# Variants of a minibinder against an Actinomycetota nitroreductase

Target nitroreductase: MPKAPAPTSRYWKLQRQLTRLNTFLFRKTGGKVGGSYFGGAPVLLLHHVGRKSGEARISPLIYLDDAPRLVVVASKGGVDAHPAWFHNLTAMATTEVELPGGERRRVRPHVAEGAERARLWDRAVAIYKTYAAYATYTERTIPVVVLEPADATPTE

Starting minibinder, 91 residues: SEAEREARTDRQFIAALDQVERRFFDAVARHDLDAAGLQRVLEGLVLEFVDHLARIMSRDQRRRLLAHLREYAGDTFDPASLEGMRRRLEQ

Modelled complex:
Amino acid sequence: MPKAPAPTSRYWKLQRQLTRLNTFLFRKTGGKVGGSYFGGAPVLLLHHVGRKSGEARISPLIYLDDAPRLVVVASKGGVDAHPAWFHNLTAMATTEVELPGGERRRVRPHVAEGAERARLWDRAVAIYKTYAAYATYTERTIPVVVLEPADATPTE
Amino acid sequence: SEAEREARTDRQFIAALDQVERRFFDAVARHDLDAAGLQRVLEGLVLEFVDHLARIMSRDQRRRLLAHLREYAGDTFDPASLEGMRRRLEQ
């Protein structure tokens, strides 16, 4: 069974710099550049705030459209640690995402559990099969995060 | 040793990568580029970077890089860009 690649400085540096560049291009072009990956898997920009630094951050993520919700996967290539954006996001009541075409949407995150997680995981694998390989690299359960619409008037 | 070769490759790789980023943002600062222009500048810089890697990395190092790119590519690269890199690195 293949294992997650060992961390090396060159490959993680490459990933970080490509993420920064993709974020810039997505924002500069409204997603015309950097708004999809592999086979047309769509990409959104997640806004989040560093828990320690307090700095605004933006991360490009593959997403599943589960209308009216969006779904993102905290895979980090199958390494044993959750990505920083996951920890940042789950500490926020709401945040903003940017979609291809320039739409900005306020969302409320929650981690999918049980049957909902299982269903959404299968759909995520269907749009991006590499997630199945990532799951074999680690013992951690890769979180599936649901982004609910948050612009609705508060319910009574 | 292999560890020493890997460390030298790391330094060269990182320096070349930093230069790509610097040159890209220098071009952005010098020009009012639209989406097509930004994409064209980036593609040119990536091709130069990949050609440079082909000269400094052994065949085995290039194969290992491609294997790592396939493992990480789902979060970063589109398939056409990855295929272009593959062709150049496998020359």

All structures and binding outcomes here are computed predictions, and none comes from an experiment.

(1) L17Y+L69N alters two leucines of the starting design. L17, in helix 1, lies against target K13, L14 and Q17, while L69, in helix 3, only grazes target L14. The mutant is predicted to bind worse, and the starting design is retained. No reliable binding pose emerges. Tyrosine may be too bulky for its site, or asparagine too polar to replace a leucine, but the two effects cannot be separated.

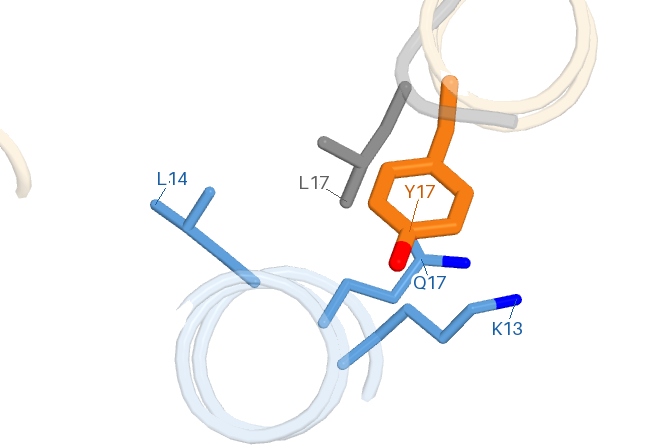
L17Y, with the mutant laid onto the earlier design's pose, showing the old side chain in gray, the new one in orange, and target K13, L14 and Q17 in blue. Dashes in these pictures mark polar contacts in a single prediction; only those that persist from model to model count as bonds in the text.

(2) T76V replaces a hydroxyl with a methyl group in the binder loop after helix 3, where threonine lightly brushes target Q15, L18 and Y37. Predicted affinity is essentially unchanged, and the edit is not kept. Valine makes only marginal contact with target N22 and Y37, and a backbone hydrogen bond between binder D75 and target Y37 is lost. A nonpolar side chain of the same size apparently adds little packing.

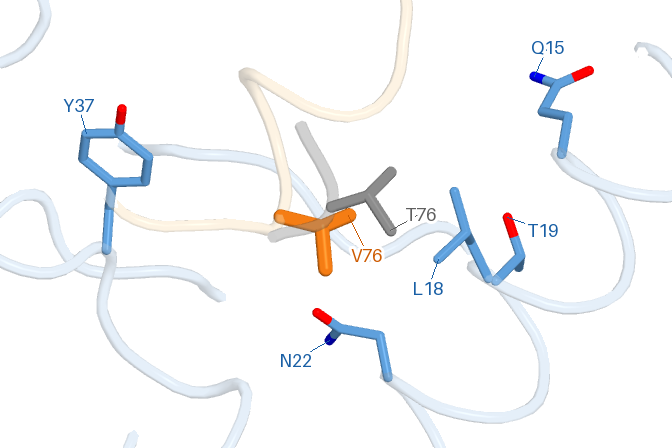
T76V, shown with target Q15, L18, T19, N22 and Y37.

(3) F24H changes a helix 1 phenylalanine that rests on target L21, F24 and L25. The calculation disfavors this mutant, so phenylalanine stays. The binder can no longer be placed on the target with confidence. Histidine is smaller and more polar, and is probably a poor partner for this hydrophobic patch.

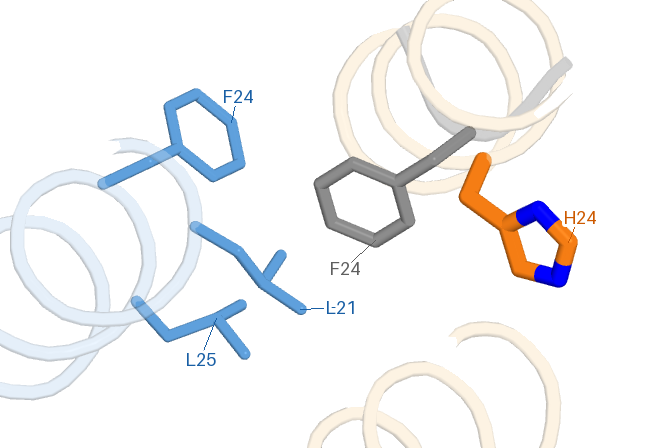
Binder edit F24H beside target L21, F24 and L25.

(4) E21V removes a helix 1 carboxylate that forms a salt bridge with target R20. Predicted affinity decreases relative to the starting design, and the edit is dropped. The modelled pose is too uncertain to assign new contacts. Loss of the charge pair is a plausible cause, and valine's low helix propensity may contribute.

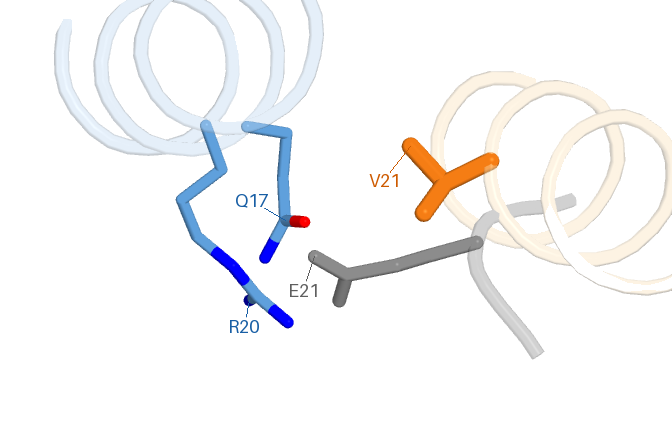
E21V, shown with target Q17 and R20.

(5) T76I returns to the loop threonine that skims target Q15, L18 and Y37. This mutant is predicted to bind better and becomes the best design so far. The pose shifts, and isoleucine settles against target N22 and L25. Binder F13 gains contact with target Y11, while the backbone hydrogen bonds linking binder E6 to target R10 and binder D75 to target Y37 disappear. Since valine makes no difference here, the benefit probably depends on isoleucine's extra reach as well as its nonpolar character.

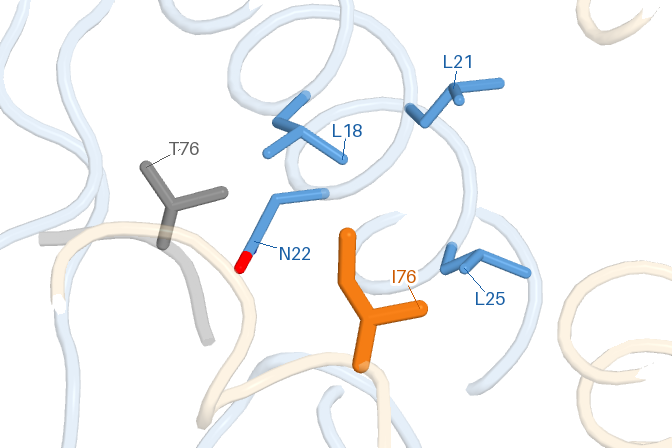
T76I, with the old binder laid onto the new pose, near target L18, L21, N22 and L25.

(6) D75S shortens the neighboring loop residue, an aspartate that now lies against target G34 and S36. Predicted affinity increases greatly, and the edit is carried forward with T76I. Serine hydrogen-bonds to target N22 and sits against target G34 and Y37, and its main chain forms a hydrogen bond with that of G34. Elsewhere, binder R70 gains a backbone hydrogen bond with target Y37 and binder A73 meets target L18, while binder L38 leaves target K28. A small, neutral, polar side chain likely lets the two loops fit together without the cost of burying a charge.

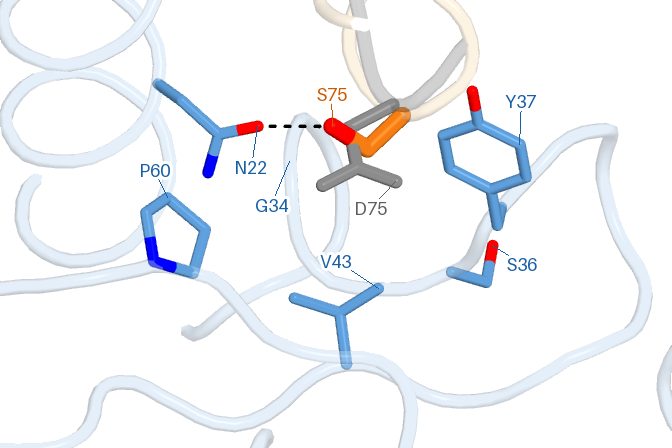
D75S among target N22, G34, S36, Y37, V43 and P60.

(7) F24A removes the binder ring that contacts target L21 and F24 in the best design so far. The mutant is disfavored by the calculation and is set aside. Alanine has no persistent contact with the target, although binder L42 now reaches target L25 and binder I76 reaches target L21. Together with the histidine result, this suggests that position 24 needs both bulk and hydrophobicity.

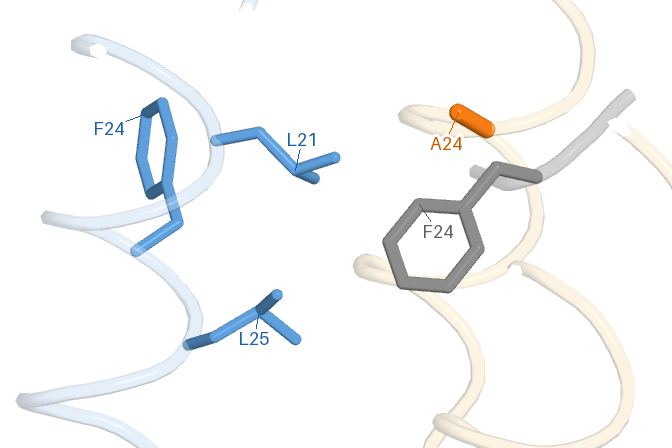
Binder edit F24A beside target L21, F24 and L25.

(8) Q61S+L82F pairs an edit in helix 3 with one in helix 4. Binder Q61 shares a backbone hydrogen bond with target Y11, and binder L82 leans on target F38. The calculation favors the pair, and both edits join the best design so far. Serine preserves the bond with Y11, and phenylalanine remains against F38. Binder R70 also gains contact with F38, while binder E71 loses a backbone hydrogen bond with target Y37. Aromatic packing around F38 could explain the gain, but neither edit is tested alone, so neither can be credited.

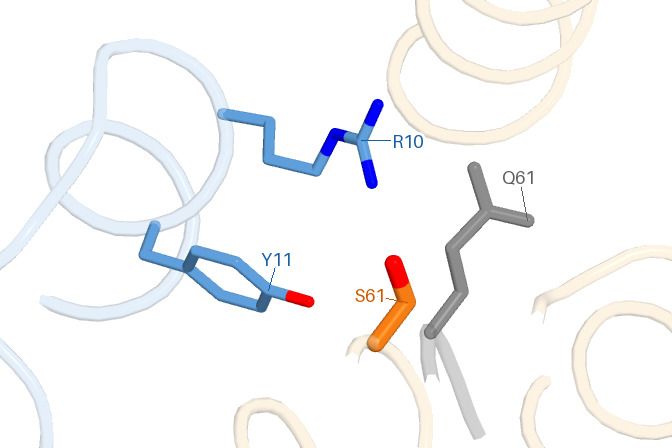
Q61S, shown with target R10 and Y11.

(9) E6K reverses the charge of a helix 1 glutamate that forms a salt bridge with target R10. The mutant is predicted to bind about as well as the best design so far, which keeps its glutamate. Lysine finds no lasting partner on the target, and binder S61 picks up a hydrogen bond to R10. The salt bridge may contribute little, or the new bond may offset its loss.

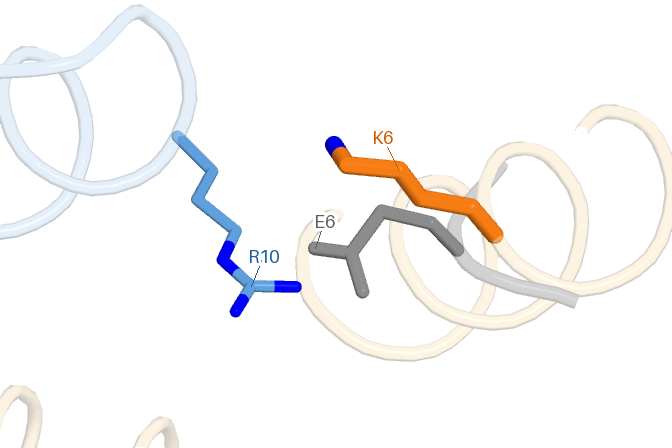
E6K next to target R10.

(10) A73G deletes a methyl group near the end of helix 3, where alanine contacts target L18. Predicted affinity increases, making this mutant the best design so far. Glycine retains only a faint contact with L18, so the contacts do not explain the result. One possibility is that a more flexible backbone helps the adjoining binder loop sit against the target.

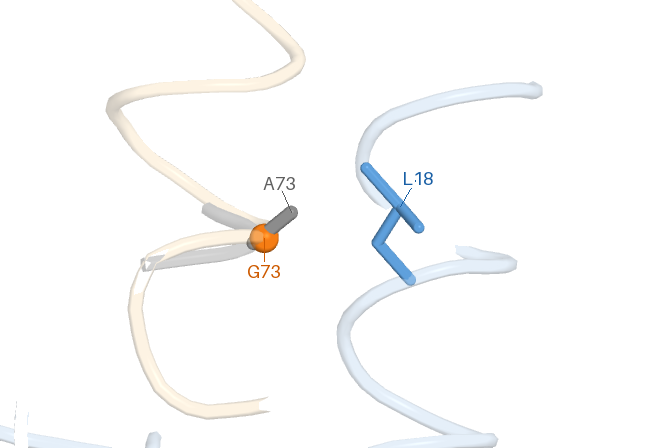
A73G next to target L18.

(11) V28A+R64S shrinks two binder side chains. V28, in helix 1, touches target F24, and R64, in helix 3, lies along target Y11. The calculation shows no clear preference, and neither edit is adopted. Alanine still reaches target F24, serine contacts target P5 and Y11, and binder H68 also gains contact with P5. The smaller residues seem to preserve enough packing, though opposing effects could be cancelling.

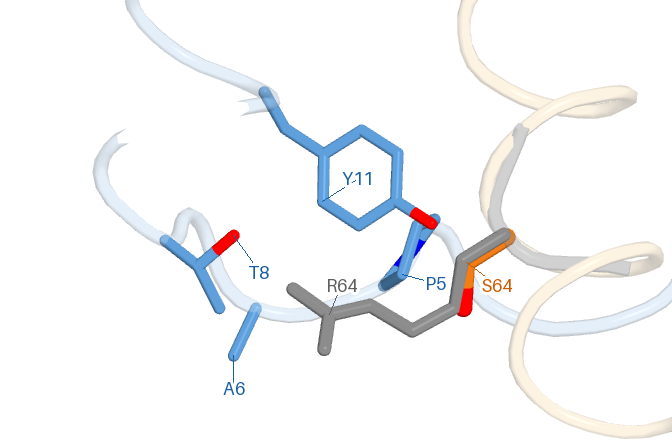
R64S, shown with target P5, A6, T8 and Y11.

(12) D18L puts a hydrophobic residue in place of the helix 1 aspartate that pairs with the positive charge of target K13. Predicted affinity stays about level, and aspartate is retained. The salt bridge is gone, the new leucine only grazes target Q17, and binder H68 again meets target P5. This charge pair appears dispensable, perhaps because water competes for both partners.

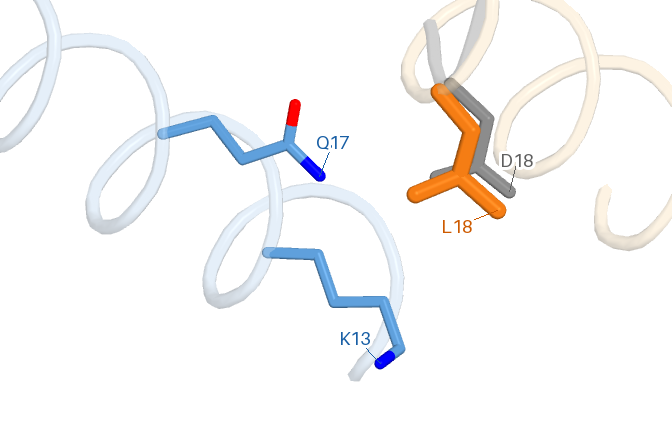
D18L beside target K13 and Q17.

(13) L42Y enlarges a helix 2 leucine that sits against target L21. The mutant is neither favored nor disfavored by the calculation, so leucine remains. Tyrosine contacts target L18 and L21 and hydrogen-bonds to target Q17, but binder E21 loses its own hydrogen bond to Q17. Binder I76 meanwhile trades target L25 for L18 and L21. The larger residue seems to redistribute interactions without a net benefit.

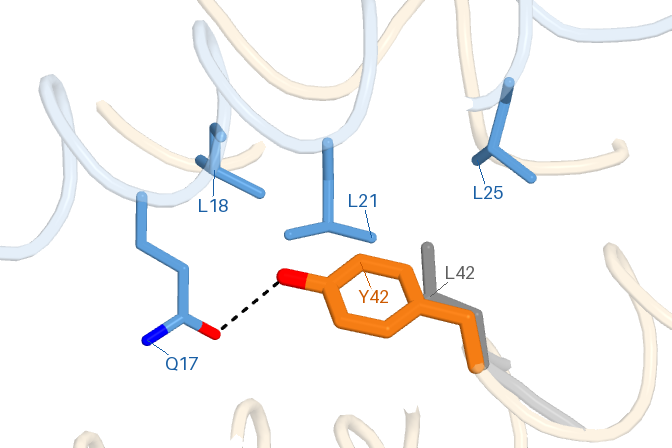
L42Y among target Q17, L18, L21 and L25.

(14) F77W widens the ring of a binder loop phenylalanine that has only glancing contact with target L18 and F38. Predicted binding is much the same, and the edit is not carried forward. Tryptophan lies more fully against L18, while binder P79 loses contact with F38. The gain at one spot may be balanced by the loss at the other.

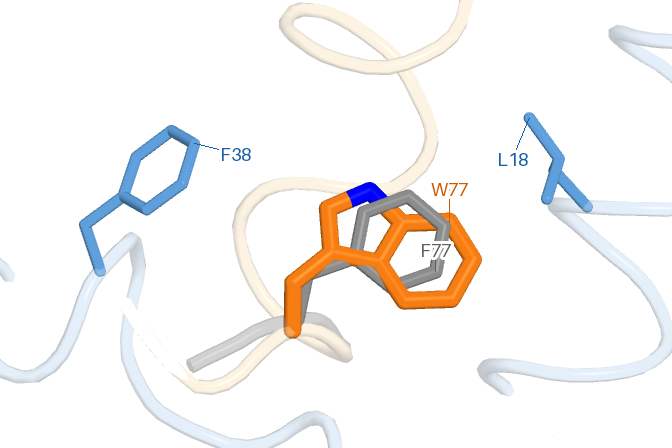
F77W, shown with target L18 and F38.

(15) E6V substitutes a small nonpolar residue for the helix 1 glutamate that is salt-bridged to target R10. Predicted affinity shows no appreciable change, and the best design so far stands. Valine merely brushes R10. As lysine is also tolerated here, the simplest reading is that this salt bridge matters little.

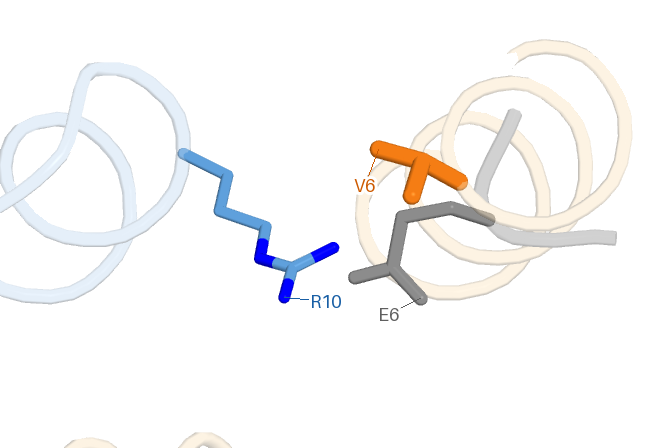
E6V next to target R10.

The best design overall is Q61S+A73G+D75S+I76 in place of threonine, with L82F, or in full Q61S+A73G+D75S+T76I+L82F. It is predicted to bind far better than the starting design, and its interface is modelled with confidence.

Final sequence: SEAEREARTDRQFIAALDQVERRFFDAVARHDLDAAGLQRVLEGLVLEFVDHLARIMSRDSRRRLLAHLREYGGSIFDPASFEGMRRRLEQ

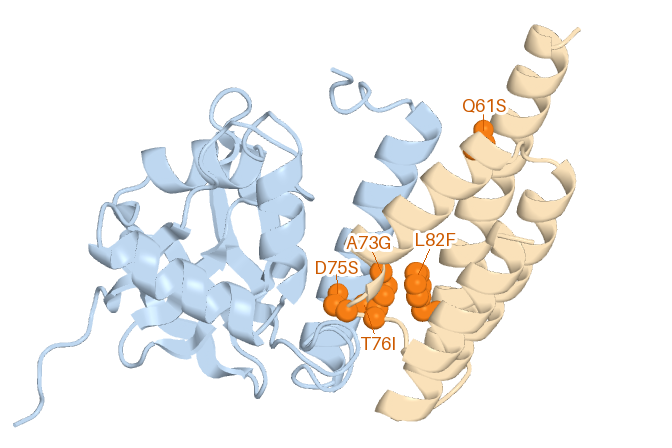
The whole final complex, with the target in pale blue, the binder in pale orange and the side chains that differ from the start as orange spheres.

The predictions favor a binder that covers the target's hydrophobic helical surface and fits closely against the nearby loop. Binder F13 and L17 cover the area around target L14, while binder F24, F25, L38 and L42 meet the patch formed by target L21, F24 and L25. Within this group, position 24 has the clearest preference for a large hydrophobic side chain. Glutamate is preferred to valine at binder position 21, where it can engage target Q17 and R20.

In and beside the binder loop, the calculation favors glycine at 73, a small neutral hydrogen-bonding residue such as serine at 75, and a nonpolar side chain at 76 long enough to reach target L25. Serine 75, which bonds to target N22 and G34, gives the largest predicted gain. Serine at 61 and phenylalanine at 82, next to target Y11 and F38 respectively, are supported only as a pair.

The predictions argue against histidine or alanine at binder position 24, valine at 21, aspartate at 75, and the combination L17Y+L69N. They are largely indifferent to the salt bridges at binder positions 6 and 18, to trimming 28 and 64 together, and to larger aromatic residues at 42 and 77, where new contacts come at the expense of existing ones.